Designing an antibody Fv against a Salmonella GntR-type domain

An arginine on a helix sits at the center of this site, between a hydrophobic patch and a loop bearing a lysine. The target is the GntR-type helix-turn-helix domain of a putative transcriptional regulator of 2-aminoethylphosphonate degradation operons from Salmonella typhimurium.

Target sequence: IPQYLLIKAQLQARIQSGALKSGDKLPSERELCAIFNTTRITIRESLAQLESSGLIWRADRRGWFVTPE

Starting Fv: VH: QVQLVQSGAEVKKPGASVKVSCKAFGYSLTDYNIHWVRQAPGQGLEWVGWINPDSGKTNYAQKFQGRVTMTRDTSISTAYMELSRLRSDDTAVYYCARDTMLLIALGIWGQGTMVTVSS VL: DIQMTQSPSSVSASVGDRVTIACRASESRVLILNWYQQRPGKAPQLLIYATKRLYSGVPSRFSGSGSGTDFTLTINSLQPEDFATYYCQQDFLNRLTFGGGTKLEIK

Predicted starting complex, target first:
Amino acid sequence: IPQYLLIKAQLQARIQSGALKSGDKLPSERELCAIFNTTRITIRESLAQLESSGLIWRADRRGWFVTPE
Amino acid sequence: QVQLVQSGAEVKKPGASVKVSCKAFGYSLTDYNIHWVRQAPGQGLEWVGWINPDSGKTNYAQKFQGRVTMTRDTSISTAYMELSRLRSDDTAVYYCARDTMLLIALGIWGQGTMVTVSS
Amino acid sequence: DIQMTQSPSSVSASVGDRVTIACRASESRVLILNWYQQRPGKAPQLLIYATKRLYSGVPSRFSGSGSGTDFTLTINSLQPEDFATYYCQQDFLNRLTFGGGTKLEIK
């Protein structure tokens, strides 16, 4: 199973449970790489999948945020 | 200072129910999920489930599905775990613990509540 | 759910020793592995999160590593306060599983 799909599923579950709340800022891509022990390419693919699903959005120069309800 | 303070020890007979409380100090209860973890005497840690105190949403370990109910009262910053149809092998210390936003890493633990189930 | 197997179940060691504790997952889908220390009669305390990151206030003699199914906790130069039981814990999709524990005893 590609690692980026596992990371996407994990973050999606945190959003759906409410542990990552509507409007919360996600850790930076660098922090996510450290936490998941993976490459930036893998993190970016996971985030792109979450964005495509409407679960997160990118604020220019501020990072990634959980989509408001 | 952030802490979780639990209700006192309980002694119950088989078939009864127990409700353990977990009061949050030093932060808003609704900001983090609360997990319940138990430990039978001389045994390891066993995850029971979690509650999101903001929404009331829960997720229970399959072993406890149908016997456990987790609730909260945000007005008094308190989470609860109720376990029904108790049996002797439910004898354990029950802990509440606070997770983190990104990972489930349980950084703040209550002191534990001993629940003894005996005839 | 993913099962976590710890080994050894107990280990005897002396102050100053280096000890390694292993935790093995039943599936290679573990992304997040945490370690807890539990002293007798006390609640567990978070020691390491996200495989290798030290929790606040944890001494640098503790380290974690691993990936896939195999994870380790290493304690360099054991101190008297390190004699406790250690648990690994995985998180997959907001569901937790703990390892069975490793009791570290003074020799």

Every structure here is predicted, and every outcome is inferred from those models without measurement. Numbering runs sequentially along each chain. Each variant is built on the template, the best design so far.

At the start, that arginine, target Arg14, forms a salt bridge with heavy-chain Asp99 and hydrogen bonds with the CDR-H3 backbone. The light chain covers target Leu6, Gln10 and Phe36.

1. Problem: What do heavy-chain Leu102Ile and Leu103Ile do in CDR-H3? Solution: Predicted binding is about the same, and the template stays. Ile102 keeps the backbone hydrogen bond to target Arg14 and trades target Leu32 for Leu20 and Phe36, while Ile103 loosens against target Ile35. The hydrophobic patch seems to accept either isomer.

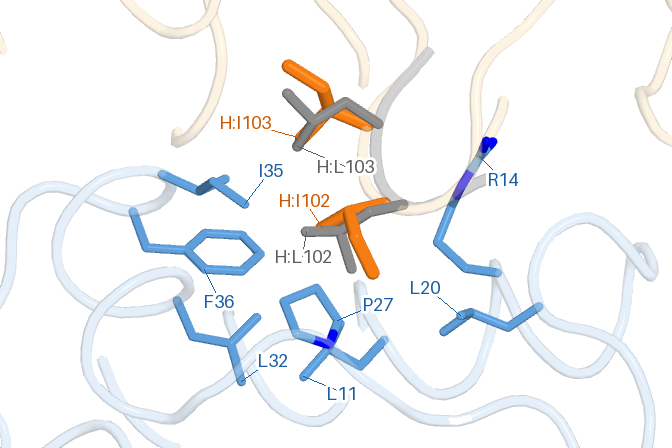
Heavy-chain Leu102Ile and Leu103Ile near target Pro27, Ile35 and Phe36, with old side chains gray, new ones orange and target residues blue. These views use one predicted model apiece and draw its polar contacts as dashes; only those that persist from model to model count as bonds in the text.

2. Problem: How do heavy-chain Asn33Phe in CDR-H1 and Met101Gly in CDR-H3 fare? Solution: The variant ranks better and becomes the template. Where Asn33 only grazes the target, Phe33 lies against Ser17, Gly18 and Ala19, small residues that leave room for a ring. Gly101 gives up methionine's packing on target Leu20, which heavy-chain Leu102 takes over, but keeps the backbone bond to target Arg14. Either mutation could be responsible.

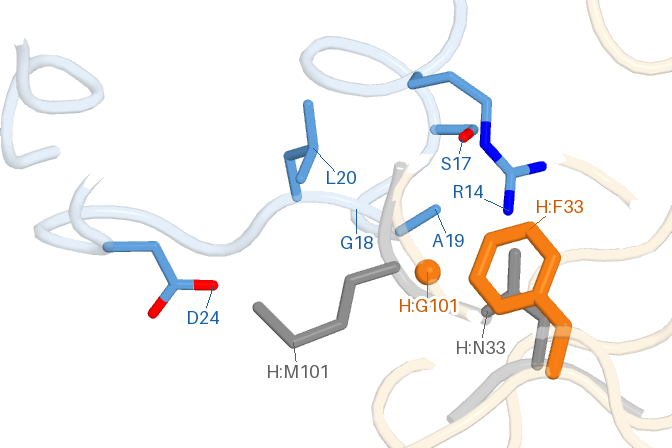
Heavy-chain Asn33Phe and Met101Gly with target Arg14, Ser17, Ala19 and Leu20.

3. Problem: What follows from light-chain Ile32Tyr in CDR-L1? Solution: Predicted affinity is higher, and the mutation is carried forward. Tyrosine preserves isoleucine's contact with target Phe36 and adds a hydrogen bond to target Gln10. A ring tipped with a hydroxyl probably suits this border between nonpolar and polar surface.

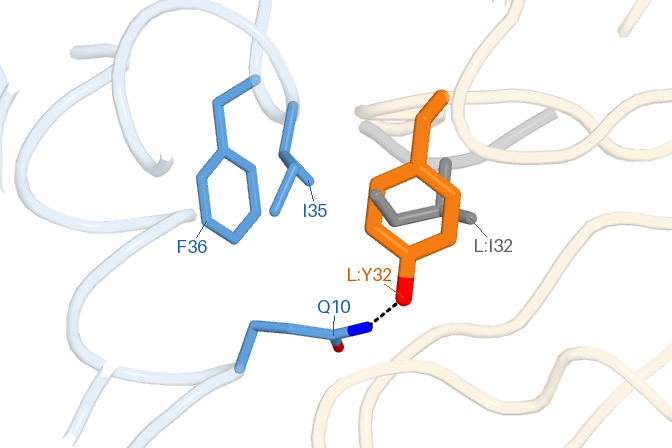
Light-chain Ile32Tyr beside target Gln10, Ile35 and Phe36.

4. Problem: What about heavy-chain Ser28Thr with Leu103Met? Solution: Computed binding holds level, so neither is kept. Position 28 in CDR-H1 makes no lasting contact with either side chain. Met103 packs against target Ile35, which leucine only brushes, but heavy-chain Leu102 loses its bond to target Arg14, perhaps offsetting that gain.

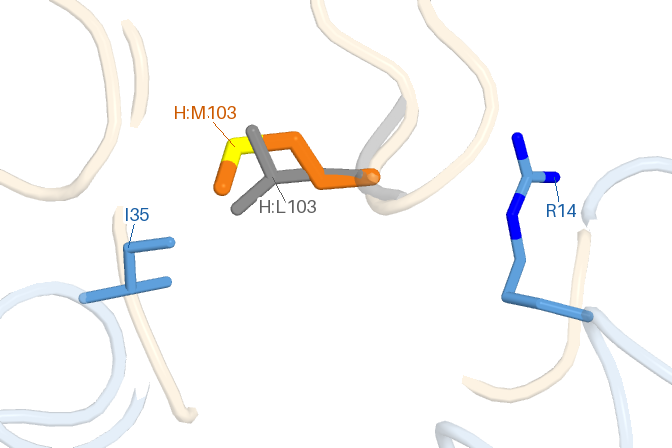
Heavy-chain Leu103Met near target Arg14 and Ile35.

5. Problem: Where do heavy-chain Phe33Ile and light-chain Lys52Gln leave the design? Solution: It ranks about the same, and the template stands. Ile33 retains only target Ala19 of the ring's three partners, suggesting that full coverage is optional. Light-chain position 52, in CDR-L2, remains at the fringe of the interface.

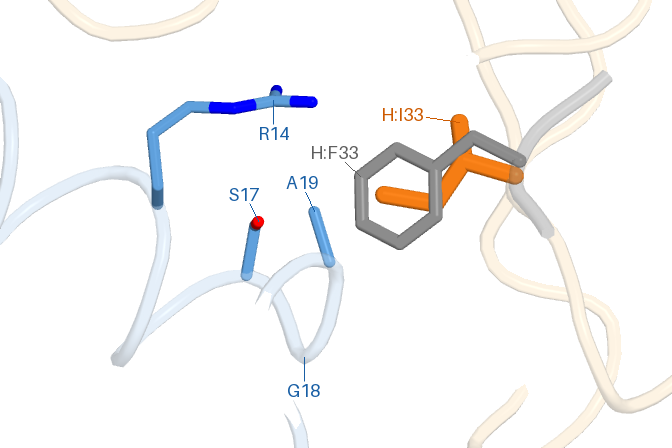
Heavy-chain Phe33Ile with target Ser17, Gly18 and Ala19.

6. Problem: What happens with two new charges, heavy-chain Thr100Arg and light-chain Asn94Glu? Solution: Predicted binding is slightly stronger, and both enter the template. Thr100 has no stable contact, whereas Arg100 rests against target Lys21 and forms a salt bridge with target Asp24. In CDR-L3, Glu94 turns asparagine's hydrogen bond with target Arg14 into a salt bridge, though the bond to the target Ala13 backbone goes. Charge pairing plausibly explains the small gain, but the two contributions cannot be separated.

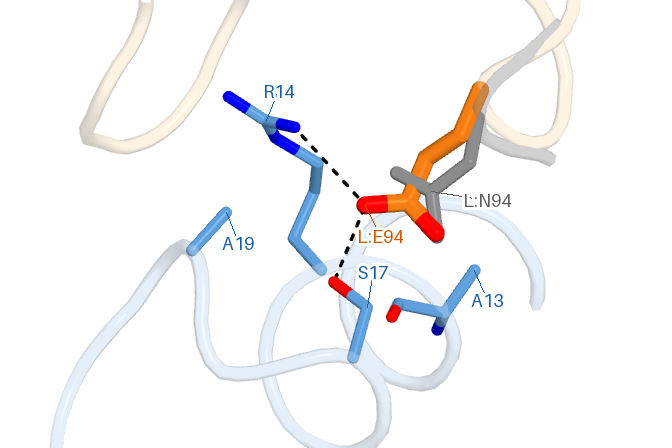
Light-chain Asn94Glu beside target Ala13, Arg14 and Ser17.

7. Problem: How does the site take the larger side chains of heavy-chain Asn52Gln and light-chain Leu31Trp? Solution: Predicted affinity hardly moves, and neither is adopted. Trp31 keeps leucine's packing and adds a hydrogen bond to target Gln3. In CDR-H2, Gln52 loses asparagine's bond to the backbone of target Ser17, so gain and loss may cancel.

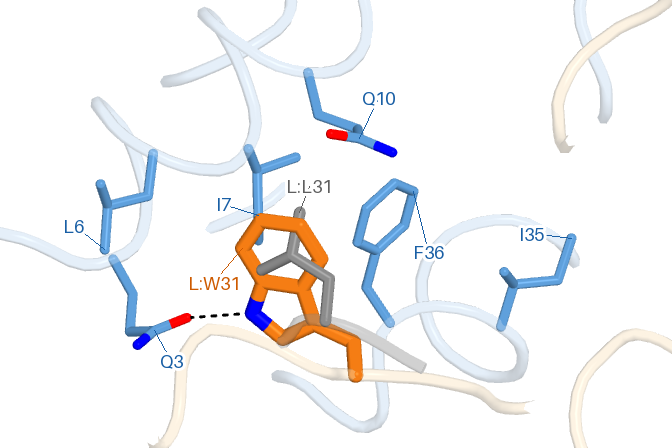
Light-chain Leu31Trp among target Gln3, Leu6, Ile7 and Phe36.

8. Problem: What does heavy-chain Lys57Ser do in CDR-H2? Solution: The variant roughly ties with the template, which stays. Lysine skims target Gln16 and Ser17, and serine skims only the latter. The salt bridge from heavy-chain Asp54 to target Lys21 also disappears, apparently at little cost.

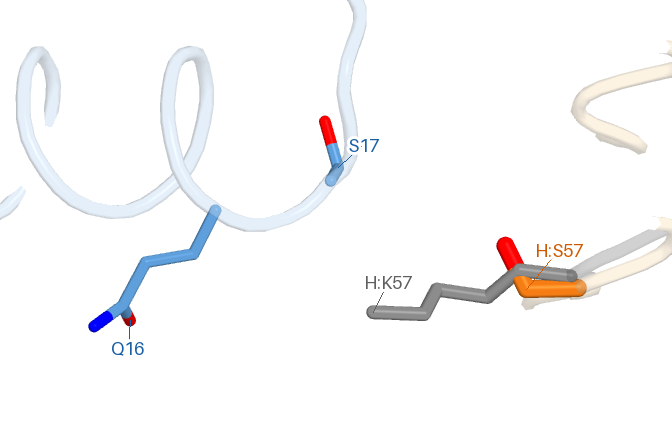
Heavy-chain Lys57Ser near target Gln16 and Ser17.

9. Problem: What comes of heavy-chain Gly101Trp with light-chain Phe92Asn? Solution: The variant ranks far worse and is dropped. In the template, Gly101 bonds through its backbone to target Arg14 and Ala19, and Phe92 in CDR-L3 lies against target Leu6 and Gln10. The variant cannot be placed reliably on the target, so its contacts are unknown. Tryptophan may crowd the close backbone approach, though losing the phenyl ring could contribute.

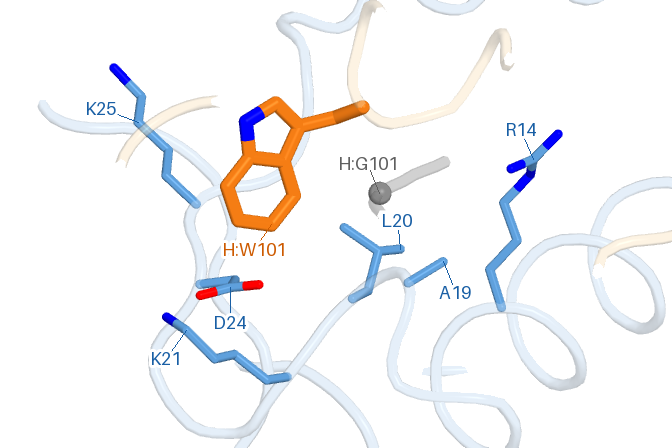
Heavy-chain Gly101Trp with target Arg14, Ala19, Leu20 and Asp24.

10. Problem: And heavy-chain Leu102Val with light-chain Phe92Gln? Solution: Computed binding is essentially unchanged, and the template is retained. Val102 still sits in the hydrophobic patch, though without leucine's contacts to target Ile35 and Arg14. Gln92 gives up the ring's packing on target Leu6 and Gln10. That tolerance points toward tryptophan as the likelier cause in the previous variant.

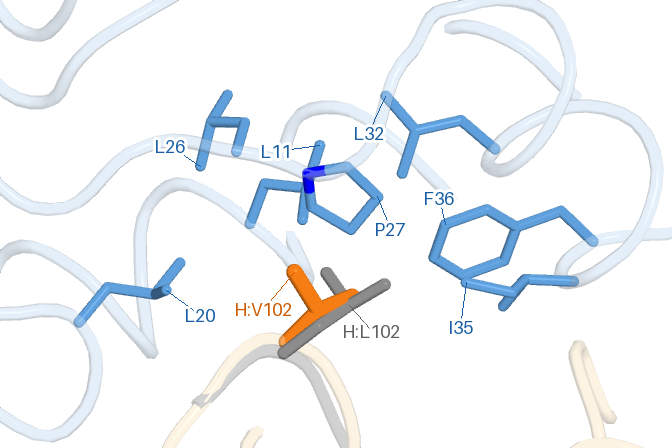
Heavy-chain Leu102Val among target Leu11, Leu20, Pro27 and Phe36.

11. Problem: How do heavy-chain Gly101Met and light-chain Tyr32Trp compare with the template? Solution: The pair underperforms in silico and is discarded. Met101 lacks glycine's backbone bond to target Ala19. Trp32 touches target Gln10 and Phe36 but loses tyrosine's hydrogen bond and its contact with target Ile35. Losses at either position could account for the drop.

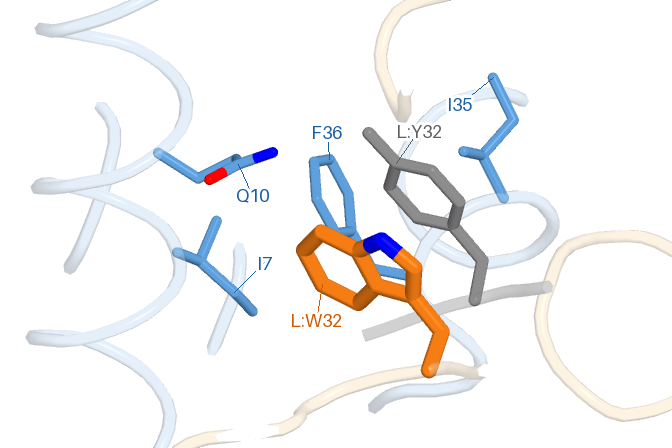
Light-chain Tyr32Trp beside target Gln10, Ile35 and Phe36.

12. Problem: What if the reversion heavy-chain Phe33Asn joins light-chain Arg53Lys? Solution: The ranking is much the same, and the template holds. Asn33 replaces ring packing with hydrogen bonds to target Ser17, while Lys53 in CDR-L2 loses arginine's salt bridge to target Glu31. Neither the ring nor that bridge appears essential.

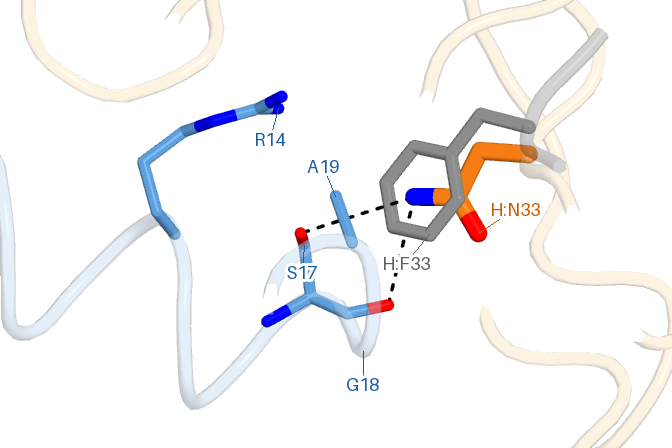
Heavy-chain Phe33Asn with target Ser17, Gly18 and Ala19.

13. Problem: How does heavy-chain Phe33Asn fare with light-chain Phe92His instead? Solution: Predicted binding again stays level, and nothing is carried forward. Asn33 bonds to target Ser17 and touches Ala19, while His92 makes only glancing contact with target Leu6 and Gln10. Hydrogen bonds at position 33 seem able to stand in for packing.

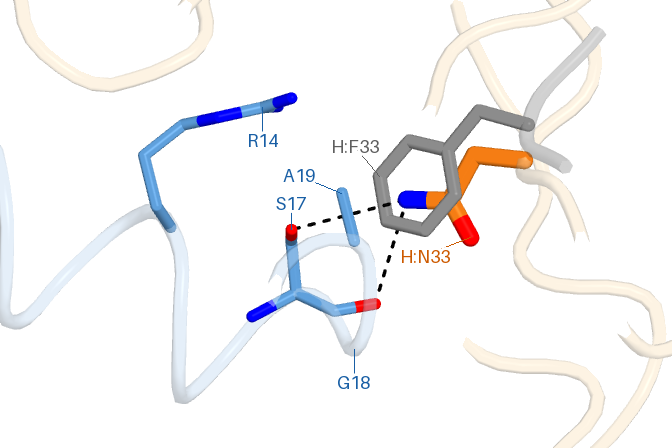
Heavy-chain Phe33Asn near target Arg14, Ser17 and Ala19.

14. Problem: What is the effect of heavy-chain Phe33Tyr with light-chain Leu31Phe? Solution: Computed binding goes down, so the template stays. Tyr33 gains hydrogen bonds to target Ser17 but leaves Gly18, and heavy-chain Trp50 loses its packing on that serine. Phe31 exchanges target Gln10 for Gln3. These contacts do not clearly explain the decline or assign it to one mutation.

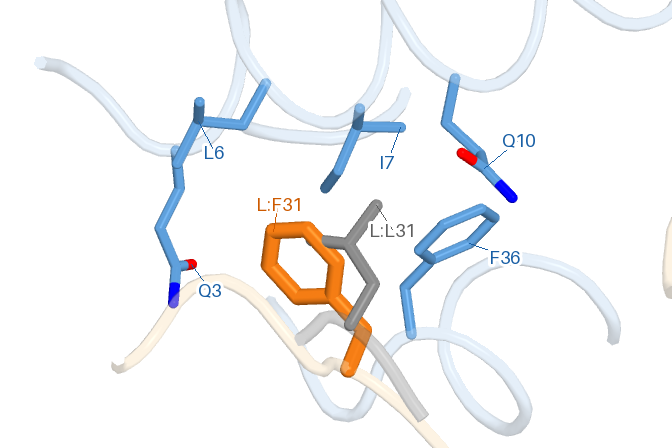
Light-chain Leu31Phe among target Gln3, Leu6, Gln10 and Phe36.

15. Problem: What do heavy-chain Arg100Val and Gly101Val bring? Solution: Predicted affinity is slightly lower, and both are set aside. Val100 loses arginine's contacts with target Lys21 and Asp24, and Val101 loses the backbone bond to target Ala19. Each replacement of Gly101 has come with a decline, which suggests a preference for glycine, although none is tested alone.

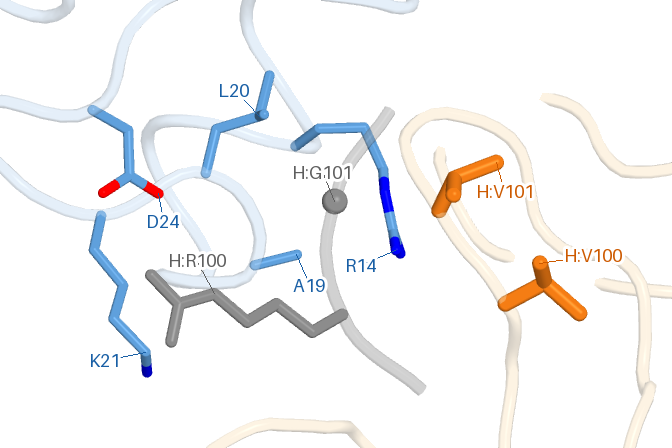
Heavy-chain Arg100Val and Gly101Val with target Ala19, Lys21 and Asp24.

16. Problem: Where does heavy-chain Lys57Thr plus Asp99Trp land? Solution: It ranks alongside the template, which is kept. Thr57 makes no stable contact. Trp99 replaces the salt bridge to target Arg14 with packing on Arg14 and Ala19, and heavy-chain Arg100 loses its bridge to target Asp24. Light-chain Asp91 and Tyr32 now bond to target Arg14, which may compensate.

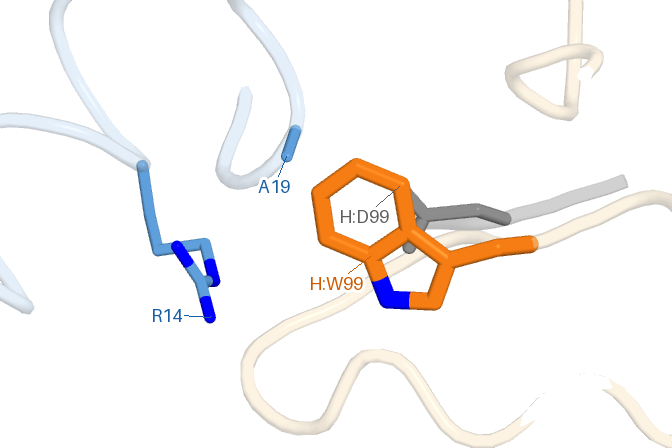
Heavy-chain Asp99Trp beside target Arg14 and Ala19.

17. Problem: What results from heavy-chain Phe33Gln and Lys57Ser? Solution: Predicted binding is comparable, and the template is unchanged. Gln33 trades some ring packing for hydrogen bonds to target Ser17, which Ser57 only brushes. Since Lys57Ser alone is neutral, glutamine also seems acceptable at position 33.

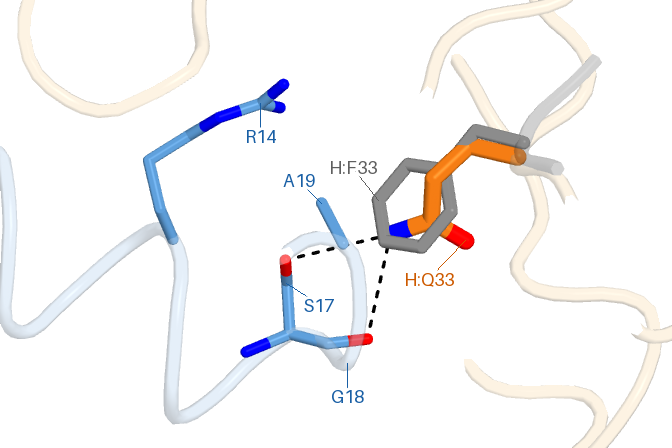
Heavy-chain Phe33Gln with target Ser17, Gly18 and Ala19.

The best design is variant 6, which ranks far better than the start in silico. It carries heavy-chain Asn33Phe, Thr100Arg and Met101Gly, with light-chain Ile32Tyr and Asn94Glu.

Final Fv: VH: QVQLVQSGAEVKKPGASVKVSCKAFGYSLTDYFIHWVRQAPGQGLEWVGWINPDSGKTNYAQKFQGRVTMTRDTSISTAYMELSRLRSDDTAVYYCARDRGLLIALGIWGQGTMVTVSS VL: DIQMTQSPSSVSASVGDRVTIACRASESRVLYLNWYQQRPGKAPQLLIYATKRLYSGVPSRFSGSGSGTDFTLTINSLQPEDFATYYCQQDFLERLTFGGGTKLEIK

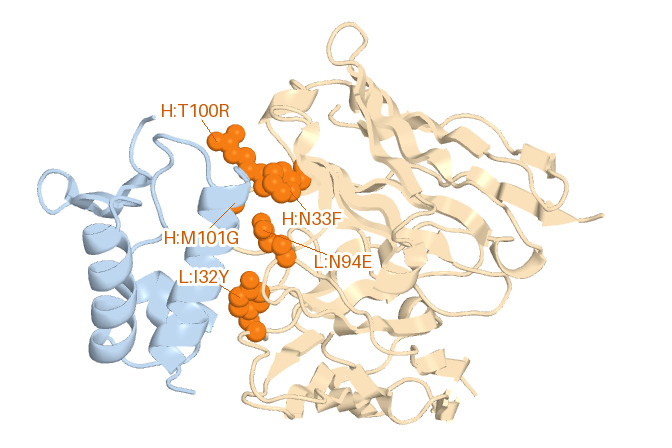
The final complex, with the target pale blue, the binder pale orange and side chains that differ from the start as orange spheres.

What, then, does this target want? The predictions favor surrounding target Arg14 with CDR-H3 backbone and acidic side chains, here heavy-chain Asp99 and light-chain Glu94, though the acidic partner can shift. They favor glycine at heavy-chain 101 and, more tentatively, arginine at heavy-chain 100 facing target Asp24. The hydrophobic patch suits an aliphatic residue at heavy-chain 102 and leucine at light-chain 31. Tyrosine at light-chain 32, spanning target Gln10 and Phe36, is the one gain traced to a single mutation.

Heavy-chain 33 accepts either packing or hydrogen bonding, and heavy-chain 57 seems to matter little. The predictions disfavor bulk at heavy-chain 101 above all. Tryptophan at light-chain 32 and the pairing of heavy-chain Tyr33 with light-chain Phe31 also look best avoided, although all these cautions rest on double mutations.